# Designing an antibody Fv against an Okeania calcineurin-like phosphoesterase domain-containing protein

Target, from an unclassified Okeania (possibly one domain of the protein): MRIVMGHLPFYAVAPTKNKMGDVLAKADELITMLEKYNVHLYISGHHHAYFPGYKGNLKLLYSGALGSGPRTLIGSDLSPRNTLTVVDINLEENQSFYTTYDMNTLAVVDPQELPEKITGINGSVLREKEASLKSKIKS

Starting Fv, numbered sequentially along each chain: VH: DVQLQESGPSLVKPSQTLSLTCSVTGDSITYSASSWIRKFPGNRLEYMGYVFLDGNTNYNPSLKSRISITRDTSKNQYYLDLNSVTTEDTATYYCANGIFQYWGQGTLVTVSA VL: DIVLTQSPATLSVTPGNSVSLSCRASQSVSSYLHWYQQKSHESPRLLIKYASIRESGIPSRFRGRGRGTRFRLSINSVETEDFGMYFCQQQYNKQYTFGGGTKLEIK

All structures and binding changes here come from a computational model assessing predicted interfaces, not from measurement.

## Step 1

Problem: What does heavy-chain F52L, in CDR-H2, do to the starting design, our first parent?

Solution: Predicted affinity falls sharply. F52 packs against target Y101 and L106, whereas the leucine variant has no reliable pose. Leucine is also hydrophobic, but it probably cannot cover both residues as a flat ring does.

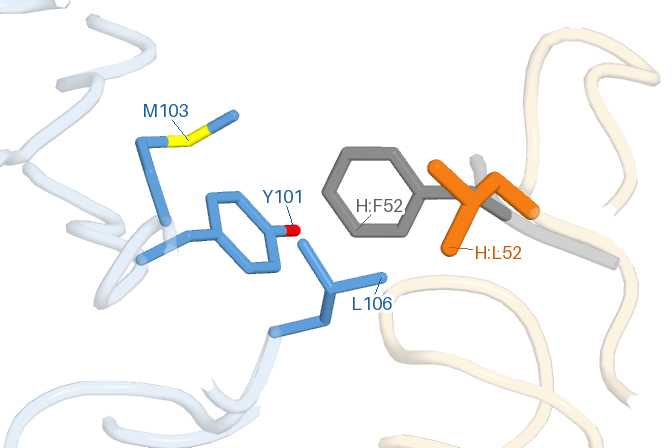
Heavy-chain F52L on the parent's pose, with the old side chain gray, the new one orange and target Y101, M103 and L106 blue. Throughout, dashed lines are the polar contacts of just the one model drawn; some don't hold up in repeat predictions, and the text doesn't count them.

## Step 2

Problem: How does light-chain Y96F, in CDR-L3, fare?

Solution: The modelled interaction gets much weaker. Y96 hydrogen-bonds to the backbone of target N104, and with phenylalanine the complex becomes uncertain. Only the hydroxyl is removed, which suggests that this bond helps anchor the Fv.

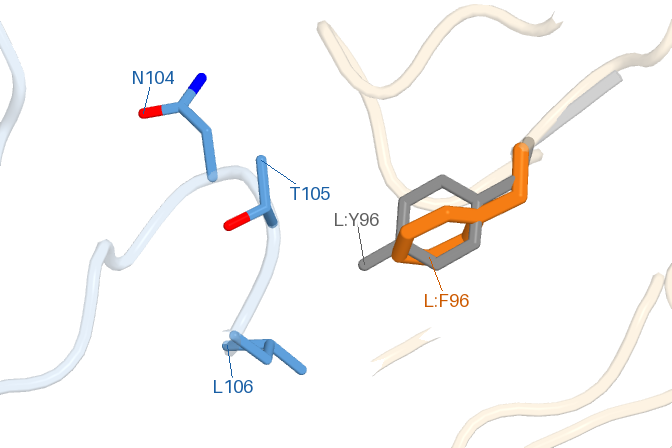
Light-chain Y96F beside target N104, T105 and L106.

## Step 3

Problem: What follows from light-chain Y50W, in CDR-L2?

Solution: It is predicted to be very damaging. Y50 both packs against and hydrogen-bonds to target D102 and T105. Tryptophan yields no convincing pose, perhaps because its larger ring system does not fit.

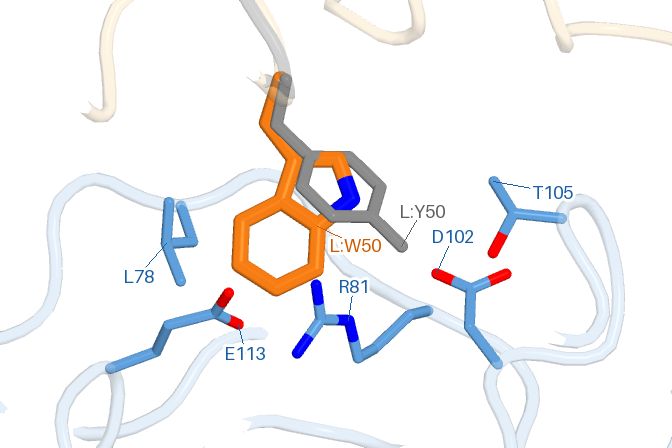
Light-chain Y50W on the parent's pose, near target R81, D102 and T105.

## Step 4

Problem: What is the effect of heavy-chain Q101K, in CDR-H3?

Solution: Predicted affinity rises, and this variant becomes the parent. Neither side chain keeps in contact with the target. Elsewhere, light-chain K94 gains packing on target L106, while light-chain Y50 loses its hydrogen bond to target D102. The added positive charge may act indirectly, but the contacts do not explain the gain.

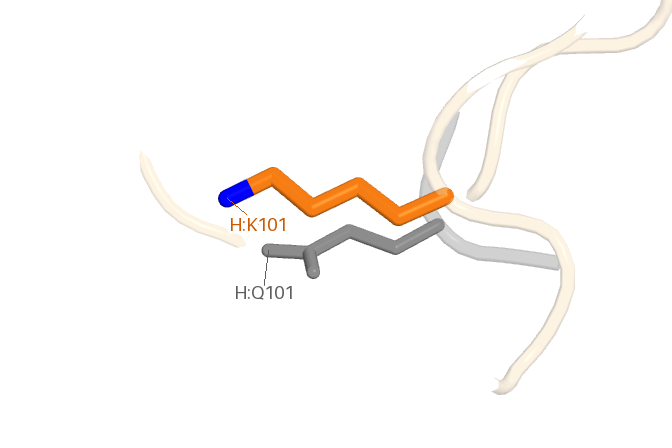
Heavy-chain Q101K, with no target residue near enough to draw.

## Step 5

Problem: How does the new parent respond to light-chain Y50S?

Solution: The modelled interaction weakens greatly. Y50 packs on target T105 and hydrogen-bonds to it, while serine makes no lasting contact. Heavy-chain I99 also loses its packing on target A107. Serine keeps a hydroxyl but appears too short to fill the space.

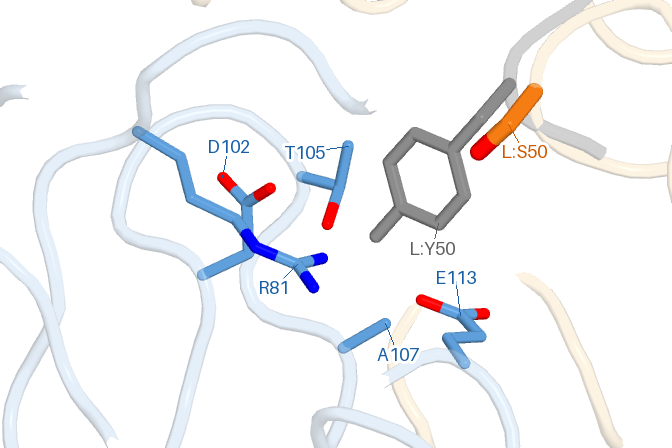
Light-chain Y50S near target D102, T105 and A107.

## Step 6

Problem: What does light-chain Y50W do with heavy-chain K101 in place?

Solution: Predicted affinity again drops steeply. The tyrosine's packing and hydrogen bond with target T105 give way to an unsettled complex. Together with serine, this suggests a site with both lower and upper size limits.

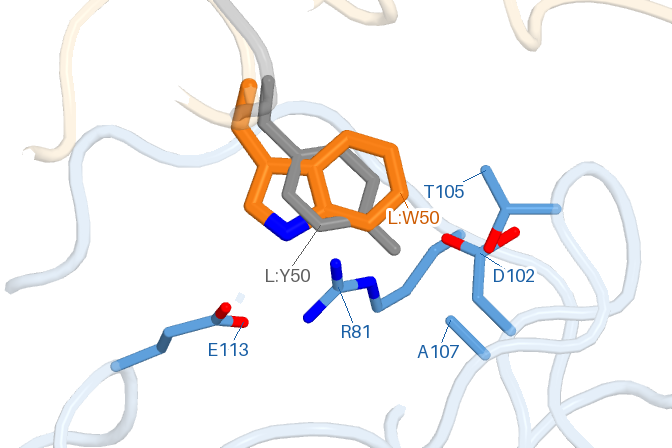
Light-chain Y50W on the parent's pose, near target D102, T105 and E113.

## Step 7

Problem: What comes of heavy-chain S34N + light-chain K94H, in CDR-H1 and CDR-L3?

Solution: The pair is predicted to be advantageous, and both changes are carried forward. Heavy-chain position 34 has no persistent target contact before or after. Light-chain H94 keeps the lysine's hydrogen bond to the backbone of target M103, but packs on N104 instead of L106.

Heavy-chain I99 also gains packing on target T105, and light-chain Y32 a hydrogen bond to target N104. A compact polar ring may suit this loop, though neither change can be credited alone.

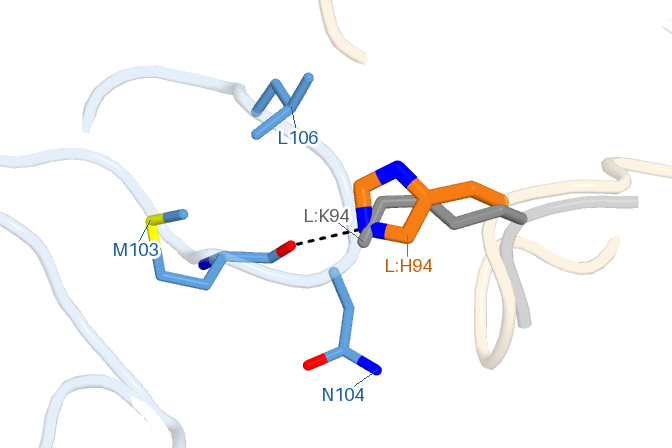
Light-chain K94H beside target M103, N104 and L106.

## Step 8

Problem: How does heavy-chain F52V + light-chain K49N, in CDR-H2 and the framework, turn out?

Solution: The modelled interaction gets far weaker. In the parent, heavy-chain F52 packs on target Y101 and L106, and light-chain K49 forms a salt bridge with target E113. The variant cannot be placed with confidence. Losing the ring would fit step 1, but the lost charge could matter too.

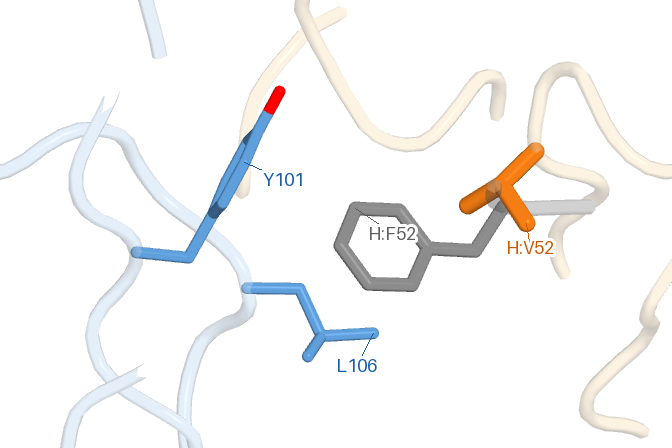
Heavy-chain F52V on the parent's pose, beside target Y101 and L106.

## Step 9

Problem: What happens with light-chain K49Y?

Solution: Predicted affinity falls. The lysine's salt bridge with target E113 is replaced by a hydrogen bond and packing against the same residue. A neutral side chain seems a poorer partner for this carboxylate, even when it stays in contact.

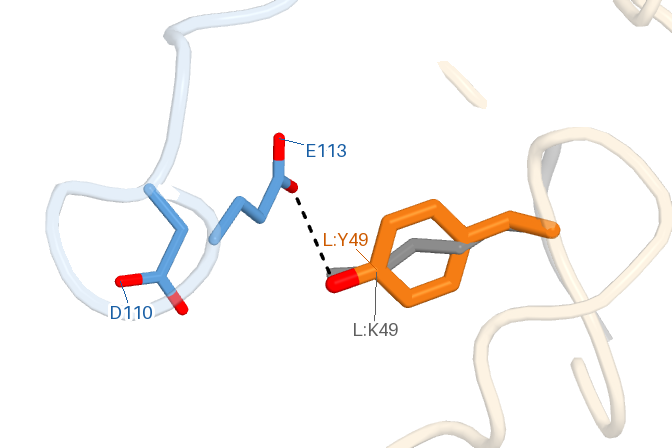
Light-chain K49Y near target D110 and E113.

## Step 10

Problem: What does light-chain S30G, in CDR-L1, do?

Solution: The modelled interaction gets stronger, making this the new parent. Serine and glycine both merely graze target S79. However, light-chain S31 gains hydrogen bonds to S79 involving each residue's backbone, and light-chain Y50 gains one to target R81. Light-chain Y32 and R67 lose their hydrogen bonds to target N104 and S79, respectively. Glycine's backbone freedom may let its neighbour settle more closely against the target loop.

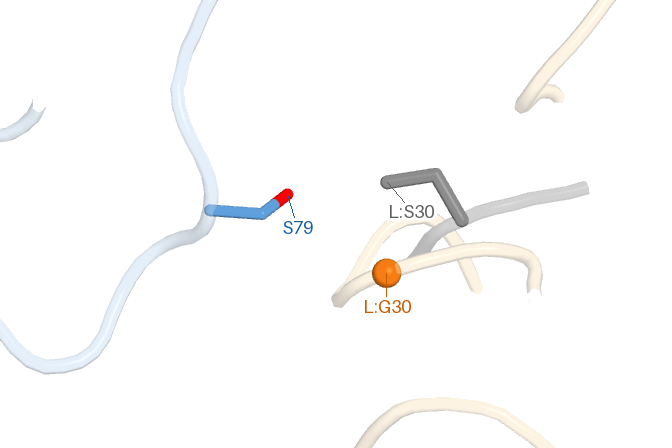
Light-chain S30G beside target S79.

## Step 11

Problem: How does light-chain K49R compare with the parent?

Solution: This change is predicted to be damaging. Arginine retains the salt bridges that lysine makes here with target D110 and E113, although light-chain R67 stops packing on target S79. Charge alone is apparently not enough. The bulkier tip may shift the fit, but the local contacts give no clear reason.

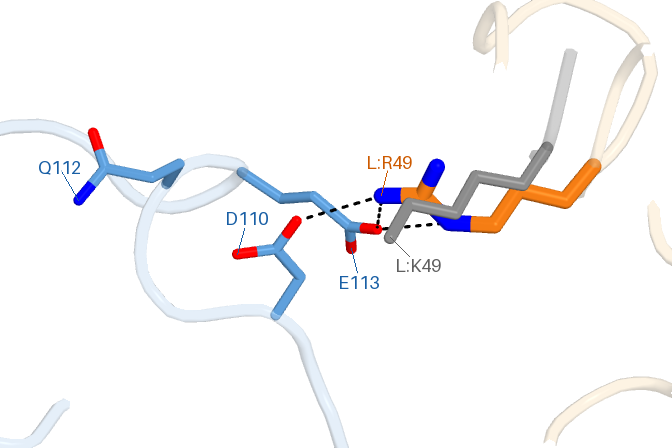
Light-chain K49R near target D110, Q112 and E113.

## Step 12

Problem: What is the result of light-chain Y50L?

Solution: It is predicted to be tolerated, scoring about level with the parent, which is retained. Tyrosine hydrogen-bonds to target R81 and T105 and packs on T105 and E113. Leucine makes no hydrogen bonds and packs on L78 and E113, while light-chain H94 loses the packing it has on target L106 in the parent.

Set beside serine and tryptophan, which were tried on earlier parents, this suggests that suitable bulk matters more here than the hydroxyl.

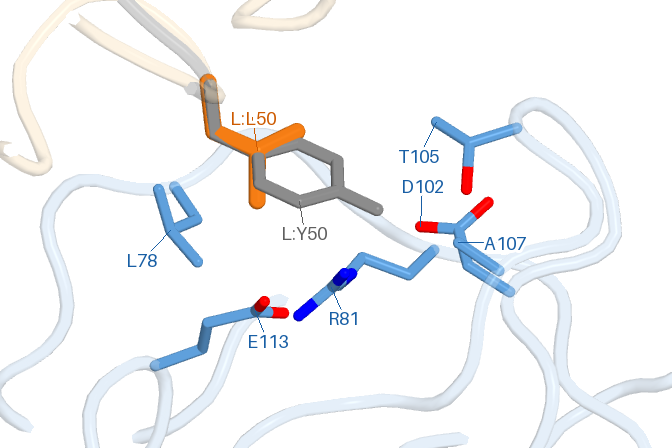
Light-chain Y50L among target L78, R81, T105 and E113.

## Step 13

Problem: What does heavy-chain G98D + light-chain Y96R, one change in each CDR3, produce?

Solution: Predicted affinity plunges. Heavy-chain G98 lightly brushes target T105 and A107, and light-chain Y96 hydrogen-bonds to the backbone of target N104. The variant has no dependable pose. Introducing charges against this uncharged stretch may be costly, as may losing the tyrosine, but the effects cannot be separated.

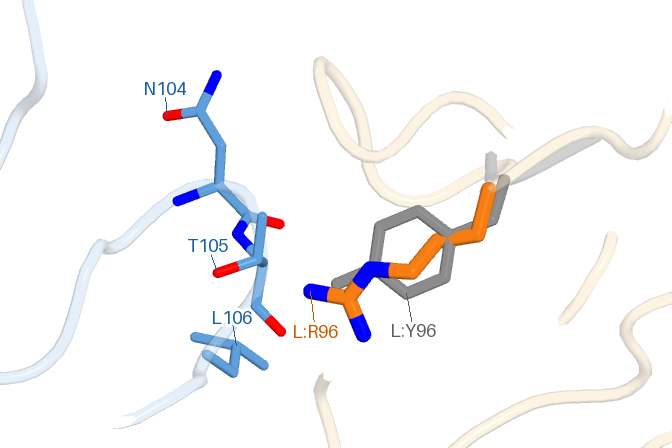
Light-chain Y96R on the parent's pose, beside target N104, T105 and L106.

## Step 14

Problem: How does heavy-chain D27Y + light-chain S31L, one change in each CDR1, fare?

Solution: The modelled interaction becomes much weaker. Heavy-chain D27 packs against target K134 and forms a salt bridge with it, whereas tyrosine packs on I137. Light-chain L31 only packs on target S79, giving up the serine's hydrogen bonds.

Light-chain K49 also loses its salt bridge to target D110, and light-chain Y50 loses its bond to target R81 and its packing on E113. Both changes trade polar pairing for packing, and either could be responsible.

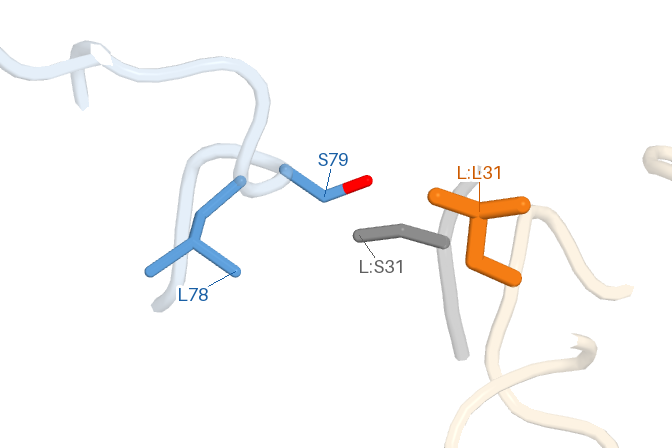
Light-chain S31L beside target L78 and S79.

## Step 15

Problem: What follows from heavy-chain I99F, in CDR-H3?

Solution: The change is predicted to be severely damaging. I99 packs on target T105 and A107, and with phenylalanine no trustworthy pose emerges. These small target residues may leave a space that suits a branched aliphatic side chain but not a rigid ring.

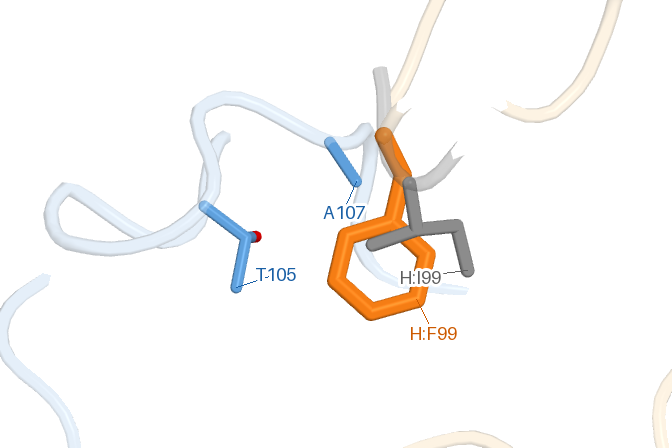
Heavy-chain I99F beside target T105 and A107.

## Step 16

Problem: What is the effect of heavy-chain T30I + light-chain I53R, in CDR-H1 and CDR-L2?

Solution: Predicted affinity goes down. Heavy-chain position 30 moves from no stable contact to a glancing one with target Y101. Light-chain R53 forms a salt bridge with target D77 and still packs on L78, but gives up the isoleucine's packing on Q112 and E113.

Light-chain Y32 regains its hydrogen bond to target N104, and light-chain R67 loses its packing on target S79. The new salt bridge may not repay the lost packing, though the heavy-chain change could also contribute.

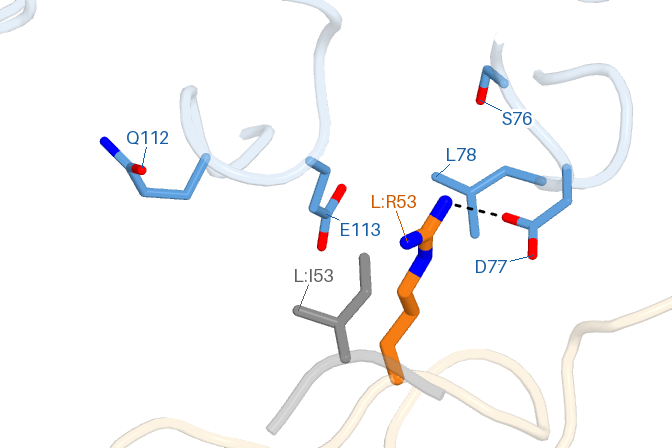
Light-chain I53R among target D77, L78, Q112 and E113.

## Step 17

Problem: What does heavy-chain Y50M, in CDR-H2, do?

Solution: The modelled interaction weakens drastically. This tyrosine packs on target L106, and the methionine variant finds no well-defined pose. A flexible side chain probably cannot replace the firm, flat surface of the ring.

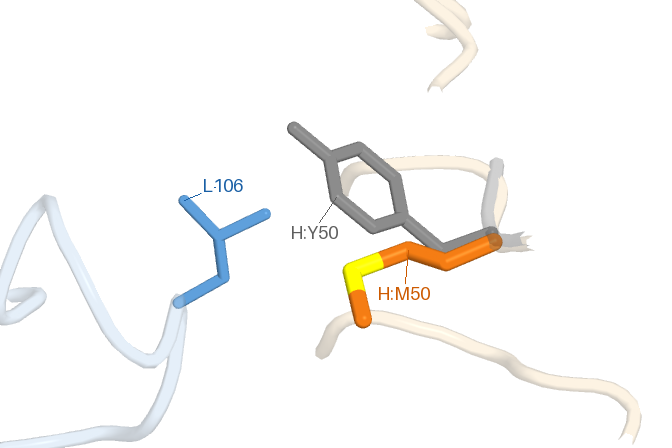
Heavy-chain Y50M on the parent's pose, beside target L106.

## The resulting design

The best design comes from step 10 and carries heavy-chain S34N + Q101K and light-chain S30G + K94H. Its predicted binding is far stronger than the starting design's, and its interface is modelled with confidence.

Final sequence: VH: DVQLQESGPSLVKPSQTLSLTCSVTGDSITYSANSWIRKFPGNRLEYMGYVFLDGNTNYNPSLKSRISITRDTSKNQYYLDLNSVTTEDTATYYCANGIFKYWGQGTLVTVSA VL: DIVLTQSPATLSVTPGNSVSLSCRASQSVGSYLHWYQQKSHESPRLLIKYASIRESGIPSRFRGRGRGTRFRLSINSVETEDFGMYFCQQQYNHQYTFGGGTKLEIK

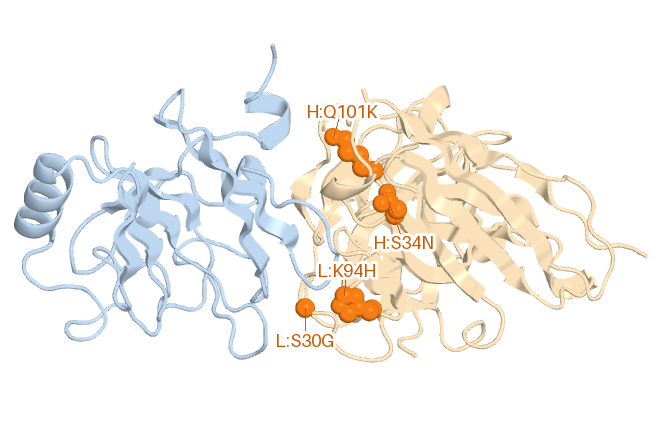
The final complex, with the target pale blue, the binder pale orange and the side chains that differ from the start as orange spheres.

## What this target wants

The interface centres on the target's stretch from Y101 to A107. The predictions favor aromatic rings at heavy-chain 50 and 52 against target L106, with F52 also covering Y101, and isoleucine at heavy-chain 99 against target T105 and A107. Light-chain Y96 and H94 hydrogen-bond to the backbone of this stretch, while light-chain Y32 contacts target D102, N104 and T105.

Around this centre, the predictions favor lysine at light-chain 49 for target D110 and E113, and tyrosine or leucine at light-chain 50. Glycine at light-chain 30 and lysine at heavy-chain 101 seem to help indirectly. Paired changes give less certain support for heavy-chain N34 with light-chain H94, and for keeping light-chain S31 against target S79, light-chain I53 against target L78 and heavy-chain D27 against target K134.

The predictions argue against replacing the heavy-chain rings around target L106 with aliphatic side chains, putting phenylalanine at heavy-chain 99, removing the light-chain Y96 hydroxyl, or making light-chain 50 very small or very large. Even keeping the charge, as in light-chain K49R, can lower predicted affinity.